The target is a DUF4911 domain-containing protein from Desulfobacterales.

Target sequence: MNTVRQYYRVDRHRINMVRFIFEAYEGVAVVTTLDAARGSIVLAVAPGCTETARMVMNDLGRHFLIEPCSAPVKVESNSNEADND

Starting nanobody, numbered sequentially along the chain: QVQLVESGGALVQPGGSLRLSCAASGFTFHVILERWYRQAPGKEREWVAGILVAVNLQKYEDSVKGRFTISRDDARNTVYLQMNSLKPEDTAVYYCAKFAILGSPRGYLYWGQGTQVTVSS

Backbone model:
Amino acid sequence: MNTVRQYYRVDRHRINMVRFIFEAYEGVAVVTTLDAARGSIVLAVAPGCTETARMVMNDLGRHFLIEPCSAPVKVESNSNEADND
Amino acid sequence: QVQLVESGGALVQPGGSLRLSCAASGFTFHVILERWYRQAPGKEREWVAGILVAVNLQKYEDSVKGRFTISRDDARNTVYLQMNSLKPEDTAVYYCAKFAILGSPRGYLYWGQGTQVTVSS
């Protein structure tokens, strides 16, 4: 099962809130913290749930800092070569 | 200060229906998750139903699917649980919970005090 990654910078004090929301609705996305101090997270979004995840994040972003961002440069390379290990 | 108050719990016979309500009071209350839980005597509290508000996505625990319906009234900041075809196994204290943003940087899960539902002949 291939997930779609959506990267964000969020208010670092709200990371646990974001995690709790997606844990409460299993099957939409799994949140991973990339850099807690900077508020960098990634959502591994289930197939078919990309709009749902984006709408949730847009709604939260009306109330605290959430900025969509690019994958970290060191992470994005050679994605189509895939499964190296 | 946010307060949640459940109402609508009663004694009903098997096959009956009840509608539970959960009203919230307080200023500036952006609700992200609406949830109902229940706790039968001697058991752990279990999740029953929920809404992910931003996308109006409802989910139900398997044993209540088709019998219970969660809904919300945005204007009144109230959530409901319509319970049909009630069974003795549904006997429990029902709690509403809301995960909400309140002016602090920590959004939190807020609980009501519960309303008793008893299903017996």
């Amino acid at each position: 099962m291939n997930t779609v990654r959506q990267y964000y910078r969020v208010d670092r004090h709200r990371i646990n809130m974001v995690r709790f929301i997606f844990e409460a609705y299993e099957g939409v996305a799994v949140v991973t913290t990339l850099d807690a101090a900077r508020g960098s997270i990634v959502l591994a979004v289930a197939p078919g749930c990309t709009e749902t995840a984006r709408m949730v994040m847009n709604d939260l972003g009306r109330h605290f800092l959430i900025e969509p961002c690019s994958a970290p440069v060191k992470v994005e390379s050679n994605s189509n070569e895939a499964d190296n290990d | 200060q946010v307060q949640l108050v459940e109402s609508g719990g009663a004694l009903v016979q098997p096959g009956g229906s009840l509608r539970l309500s959960c009203a919230a009071s307080g200023f500036t209350f952006h609700v992200i998750l609406e949830r109902w839980y229940r706790q039968a005597p001697g058991k752990e509290r279990e999740w029953v139903a929920g809404i992910l508000v931003a996308v109006n996505l409802q989910k139900y625990e398997d044993s209540v699917k088709g019998r219970f319906t969660i809904s919300r009234d945005d204007a009144r900041n109230t959530v409901y649980l319509q319970m049909n075809s009630l069974k003795p196994e549904d006997t429990a204290v029902y709690y509403c919970a809301k995960f909400a943003i309140l002016g602090s940087p920590r959004g939190y899960l807020y609980w009501g005090q519960g309303t008793q539902v008893t299903v017996s002949s």

All structures and binding effects described here are predicted by computation, and none is measured.

The first candidate has threonine in place of binder His30, which hydrogen-bonds to target Asp59 and His63 and rests against the latter. Built into the starting baseline, the replacement loosens predicted binding. No reliable pose emerges, but threonine may be too short to reach both partners.

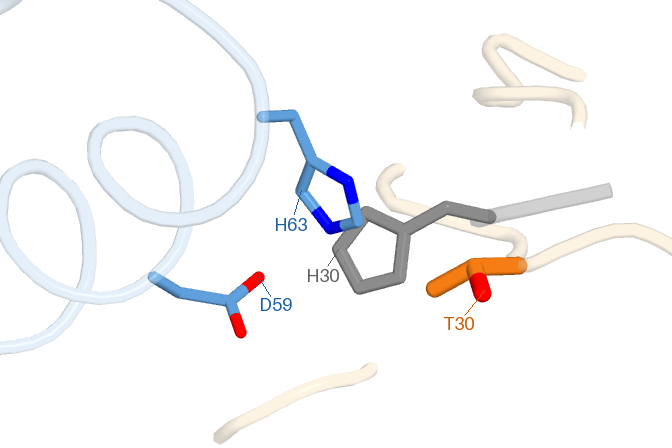
Threonine (orange) in place of binder His30 (gray), with target Asp59 and His63 (blue). Throughout, dashed lines are the polar contacts of just the one model drawn; some don't hold up in repeat predictions, and the text doesn't count them.

The next candidate combines isoleucine in place of binder Arg35, which grazes target Ala24 and Tyr25, with phenylalanine in place of Leu57, which lies against that tyrosine. One would expect it to bind more weakly than the baseline. Its placement is uncertain, and neither replacement can be blamed individually.

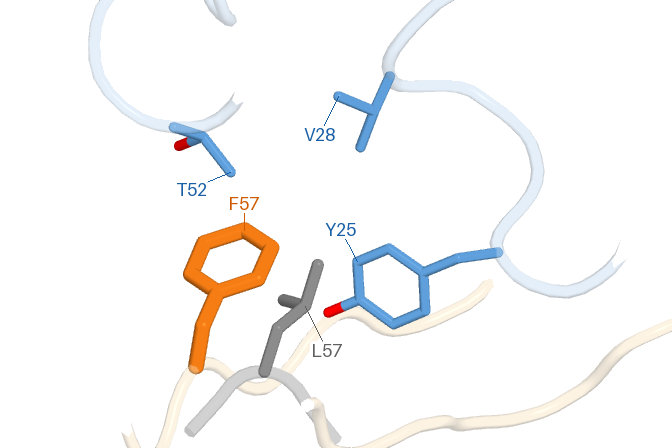
Phenylalanine in place of binder Leu57, with target Tyr25, Val28 and Thr52.

Glycine is tried in place of binder Pro105, whose backbone hydrogen-bonds to target Arg14. The computed verdict is neutral, and the baseline stands. Glycine keeps the bond, although binder Ser104 loses its own to the same arginine. A main-chain contact plausibly has little need of the proline ring.

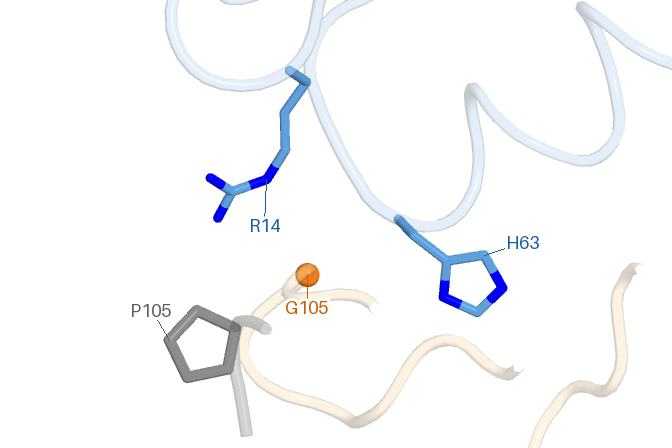
Glycine in place of binder Pro105, with target Arg14 and His63 and the old binder overlaid on the new pose.

Tryptophan in place of binder Ala54, which touches target Asp59, is paired with glutamine in place of Ser104, whose backbone bonds to target Arg14. Modelled binding worsens. Without a dependable pose, the contacts offer no explanation, and the two effects cannot be separated.

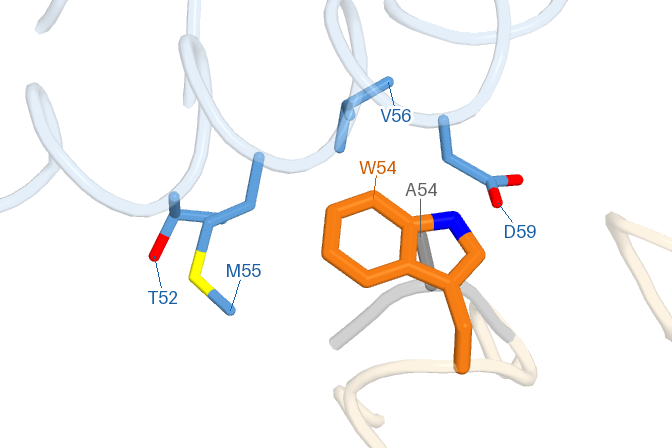
Tryptophan in place of binder Ala54, with target Thr52, Met55, Val56 and Asp59.

Another candidate carries aspartate in place of binder Gly107, a CDR3 residue that only brushes target Arg14 and Met17. It is predicted to enhance affinity and becomes the baseline. The aspartate makes no lasting target contact, yet binder Leu57 gains a backbone hydrogen bond to target Tyr25. Target Arg14 trades its bond with the backbone of binder Ser104 for one with Gly103, and now touches binder Pro105. The benefit is probably indirect, perhaps through restraint of a flexible loop.

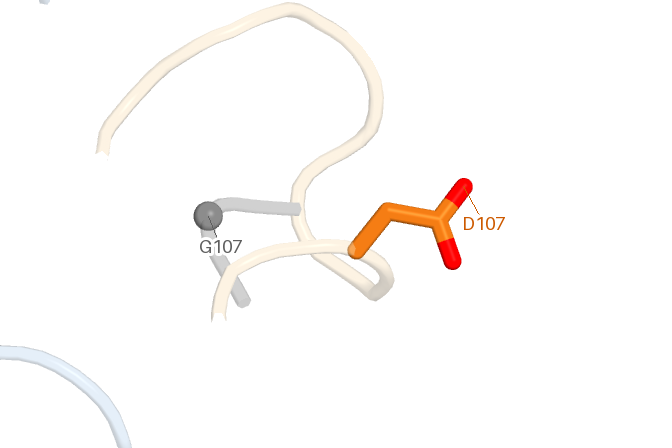
Aspartate in place of binder Gly107, with the old binder overlaid on the new pose.

Serine then goes in place of binder Pro105, which in this baseline leans on target His13 and Arg14. If it is introduced, binding is expected to stay about the same, so proline is retained. The serine backbone bonds to target Arg14 as binder Gly103 lets go, while binder Arg106 contacts and hydrogen-bonds to target His13. These gains and losses may cancel.

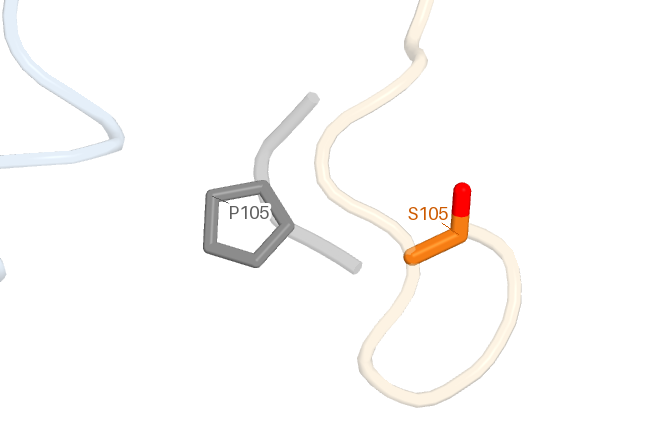
Serine in place of binder Pro105, with the old binder overlaid on the new pose.

Isoleucine in place of binder Leu33, which sits among target Phe20, Ile21 and Tyr25, accompanies glutamine in place of Tyr108, which touches target Met17. Engineered into the baseline, the pair weakens predicted binding. Ile33 misses target Phe20, whereas Gln108 keeps its partner. Binder His30 gains a hydrogen bond to target His63, but binder Gly50 and Leu57 lose backbone bonds to target Tyr25, and binder Pro105 leaves target His13. Either replacement could be unsettling the fit.

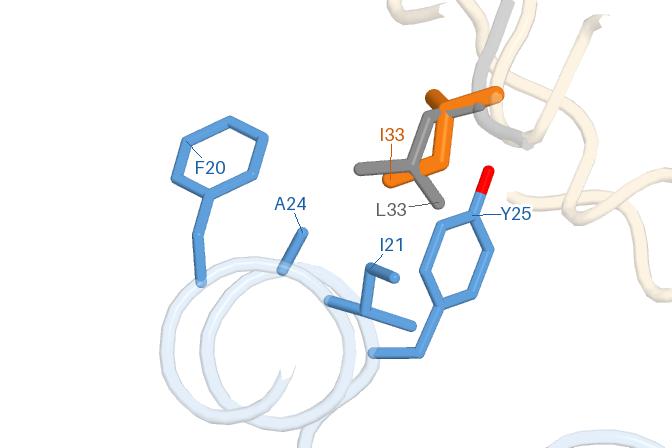
Isoleucine in place of binder Leu33, with target Phe20, Ile21, Ala24 and Tyr25.

The next replacement is tyrosine in place of binder Ile101, which nestles against target Met17, His63 and Phe64. One would expect far weaker binding than with the baseline. No trustworthy pose results. A site that suits a compact aliphatic group may have no room for a long ring with a polar tip.

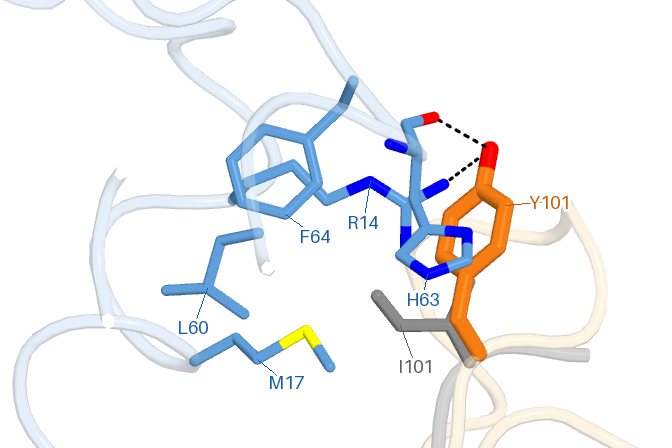
Tyrosine in place of binder Ile101, with target Arg14, Met17, Leu60, His63 and Phe64.

Phenylalanine is tried in place of binder Gly50, whose backbone hydrogen-bonds to target Tyr25. The computed verdict is a large loss. The binder cannot be placed with confidence, but a bulky ring where there was no side chain likely obstructs the close approach to the tyrosine.

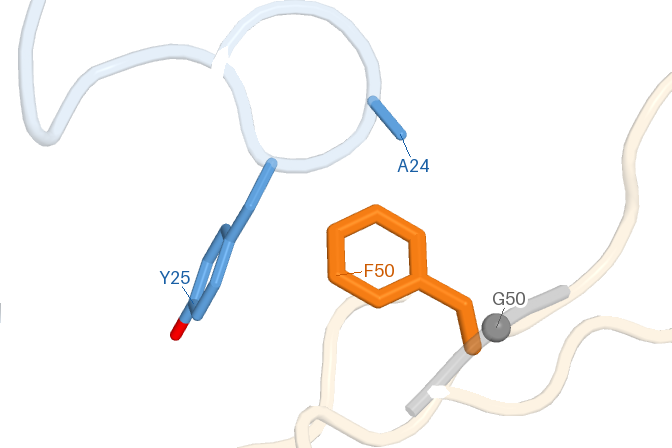
Phenylalanine in place of binder Gly50, with target Ala24 and Tyr25.

Histidine goes in place of binder Phe99, which contacts target Met17, Phe20 and Ile21. Predicted binding worsens sharply. No well-defined complex forms in the model, possibly because the polar imidazole would shed water without finding hydrogen-bond partners on this nonpolar patch.

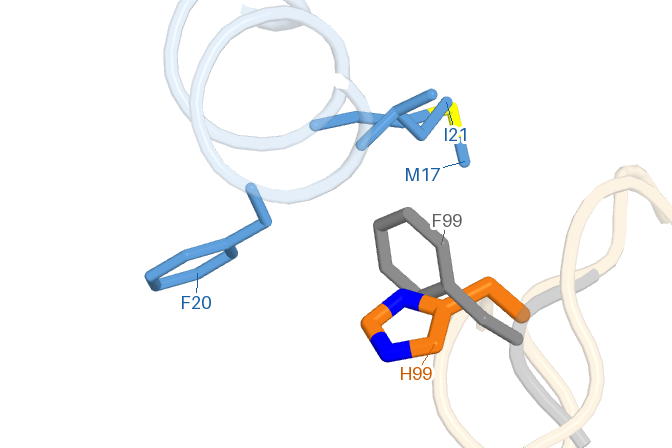
Histidine in place of binder Phe99, with target Met17, Phe20 and Ile21.

Another candidate has isoleucine in place of binder Leu57 and threonine in place of Gly103. The leucine holds target Tyr25 by packing and a backbone hydrogen bond, while the glycine backbone bonds to target Arg14. The pair is predicted to reduce affinity relative to the baseline. Ile57 still touches the tyrosine and Thr103 skims the arginine, but both bonds disappear. New ones, from binder His30 to target His63 and from the backbone of binder Leu102 to target Arg14, apparently do not compensate. The share of each replacement is unresolved.

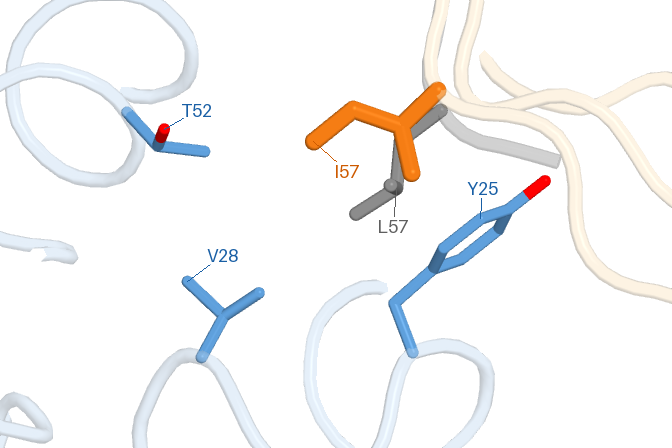
Isoleucine in place of binder Leu57, with target Tyr25, Val28 and Thr52.

Isoleucine in place of binder Gln58 and aspartate in place of Leu109 alter two positions with no persistent target contact. If both are introduced, binding is expected to improve, and this candidate becomes the baseline. Ile58 still has no stable partner on the target, and Asp109 only grazes target Phe20. The contacts neither explain the gain nor assign it to one replacement.

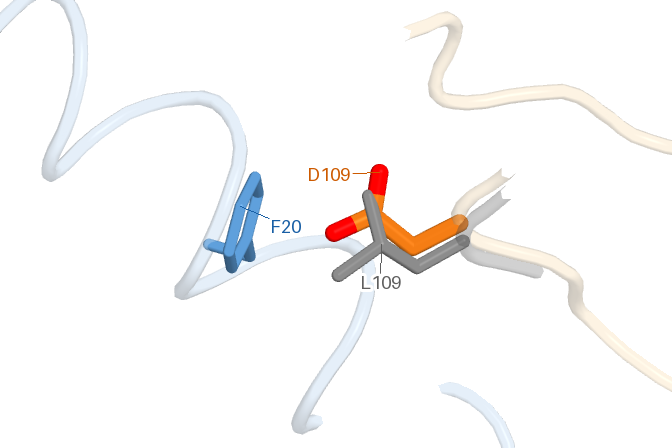
Aspartate in place of binder Leu109, with target Phe20.

Glycine in place of binder Asp107 restores the starting residue, removing a side chain that has no regular contact with the target. Built into the baseline, it greatly loosens predicted binding, so aspartate stays. The pose becomes uncertain, consistent with the idea that aspartate helps organize CDR3.

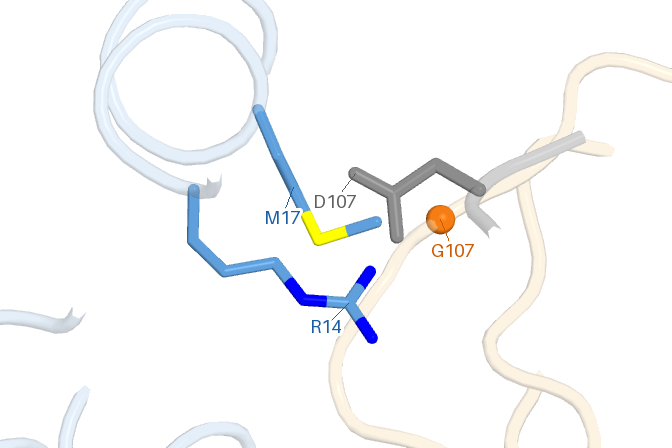
Glycine in place of binder Asp107, overlaid on the earlier design's pose, with target Arg14 and Met17.

Alanine is tried in place of binder Phe99, removing the ring that meets target Met17, Phe20 and Ile21. One would expect this candidate to bind more tightly, and it is carried forward as the baseline. Ala99 touches only target Phe20, which binder Tyr108 now also reaches. Binder Leu33 shifts from target Phe20 to Ala24, binder Lys59 bonds to the backbone of target Glu26, and binder Leu52 loses its backbone bond to target Tyr25. A small nonpolar group may let its neighbours settle without the cost of burying a polar one such as histidine.

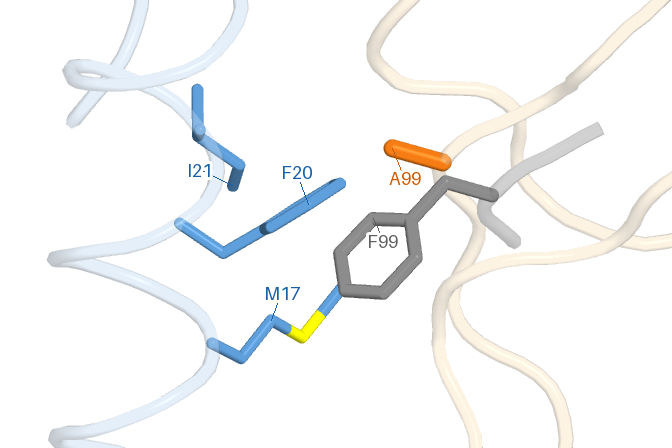
Alanine in place of binder Phe99, with target Met17, Phe20 and Ile21.

Tryptophan goes in place of binder Leu33, now seated against target Ile21, Ala24 and Tyr25. The predicted verdict is a heavy loss. The indole keeps the latter two contacts but exchanges target Ile21 for Phe20, suggesting that it is too large to sit where leucine does.

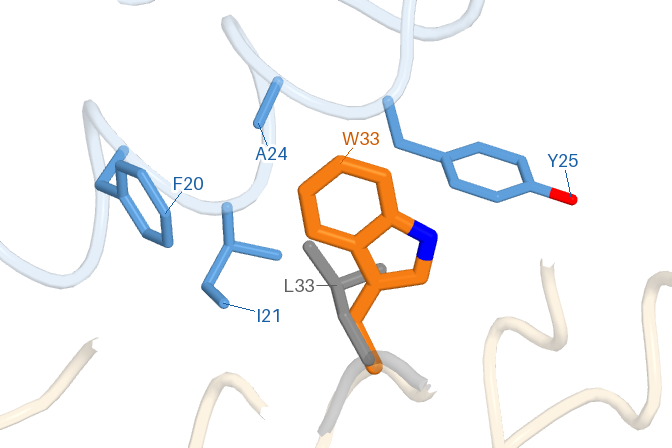
Tryptophan in place of binder Leu33, with target Phe20, Ile21, Ala24 and Tyr25.

The next candidate has aspartate in place of binder Ala54, which rests on target Asp59. Modelled binding worsens markedly. The two carboxylates lie close together and probably repel. Nearby, binder Val55 moves from target Thr52 to Val56, binder His30 stops packing against target Asp59, and binder Leu57 reaches target Thr52 but loses its backbone bond to target Tyr25.

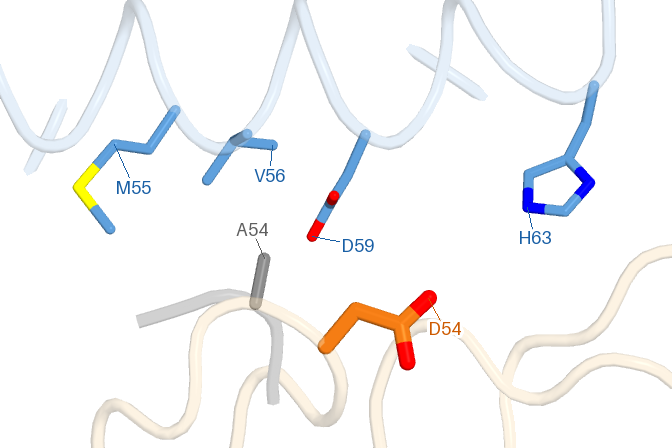
Aspartate in place of binder Ala54, with target Met55, Val56, Asp59 and His63.

Tryptophan is also tried alone in place of binder Ala54, beside target Asp59. Compared with the baseline, it is predicted to reduce affinity greatly. The ring still touches that aspartate, but binder Val55 loses target Thr52. Since an uncharged residue also fares badly, space at this position is probably limited.

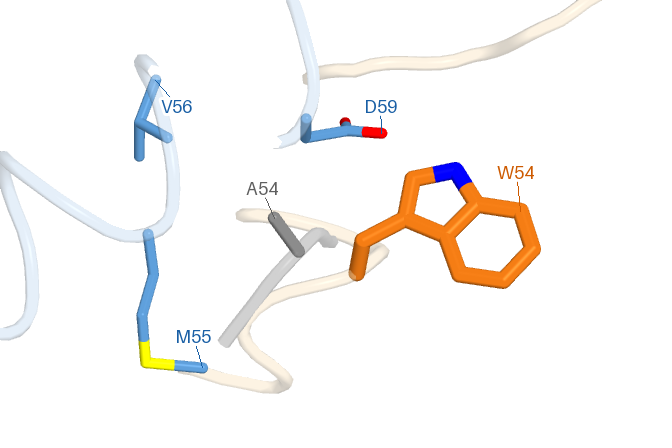
Tryptophan in place of binder Ala54, with target Met55, Val56 and Asp59.

The best candidate overall has isoleucine in place of Gln58, alanine in place of Phe99, and aspartate in place of both Gly107 and Leu109. It is predicted to bind far better than the starting nanobody, with a confidently modelled interface.

Final sequence: QVQLVESGGALVQPGGSLRLSCAASGFTFHVILERWYRQAPGKEREWVAGILVAVNLIKYEDSVKGRFTISRDDARNTVYLQMNSLKPEDTAVYYCAKAAILGSPRDYDYWGQGTQVTVSS

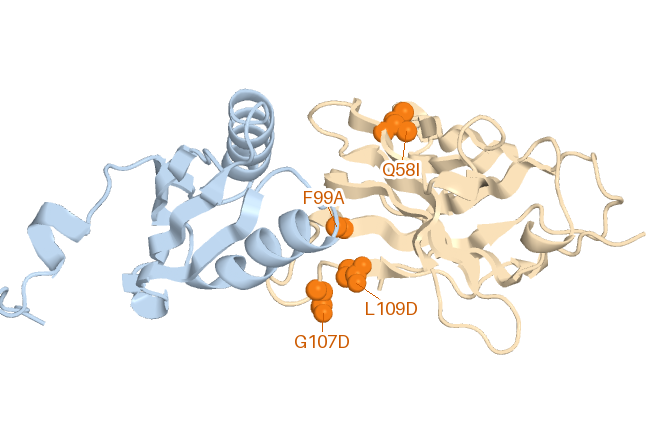
The final complex, with the target pale blue, the binder pale orange and side chains that differ from the start as orange spheres.

The predictions favor a closely fitted, largely nonpolar surface against the target's helices. Binder Ile32, Leu33 and Ile101 cover target Met17, Ile21, Ala24, Leu60 and Phe64, while binder Arg35, Ala99, Tyr108 and Asp109 gather around target Phe20. Binder Leu33, Leu52, Leu57 and Lys59 surround target Tyr25, and binder Val55 meets target Thr52 and Met55. Hydrogen bonds run from binder His30 to target Asp59, from binder Lys59 to the backbone of target Glu26, and from the backbones of binder Leu57 and Gly103 to target Tyr25 and Arg14, respectively.

Within the binder, the predictions prefer histidine at 30, small residues at 50, 54 and 99, and medium aliphatic ones at 33 and 101. They also favor Asp107 and the pair of Ile58 and Asp109, despite little direct contact, while position 105 tolerates glycine or serine. They argue against bulky aromatics at 33, 50, 54 and 101, histidine at 99, glycine at 107, and a negative charge facing target Asp59.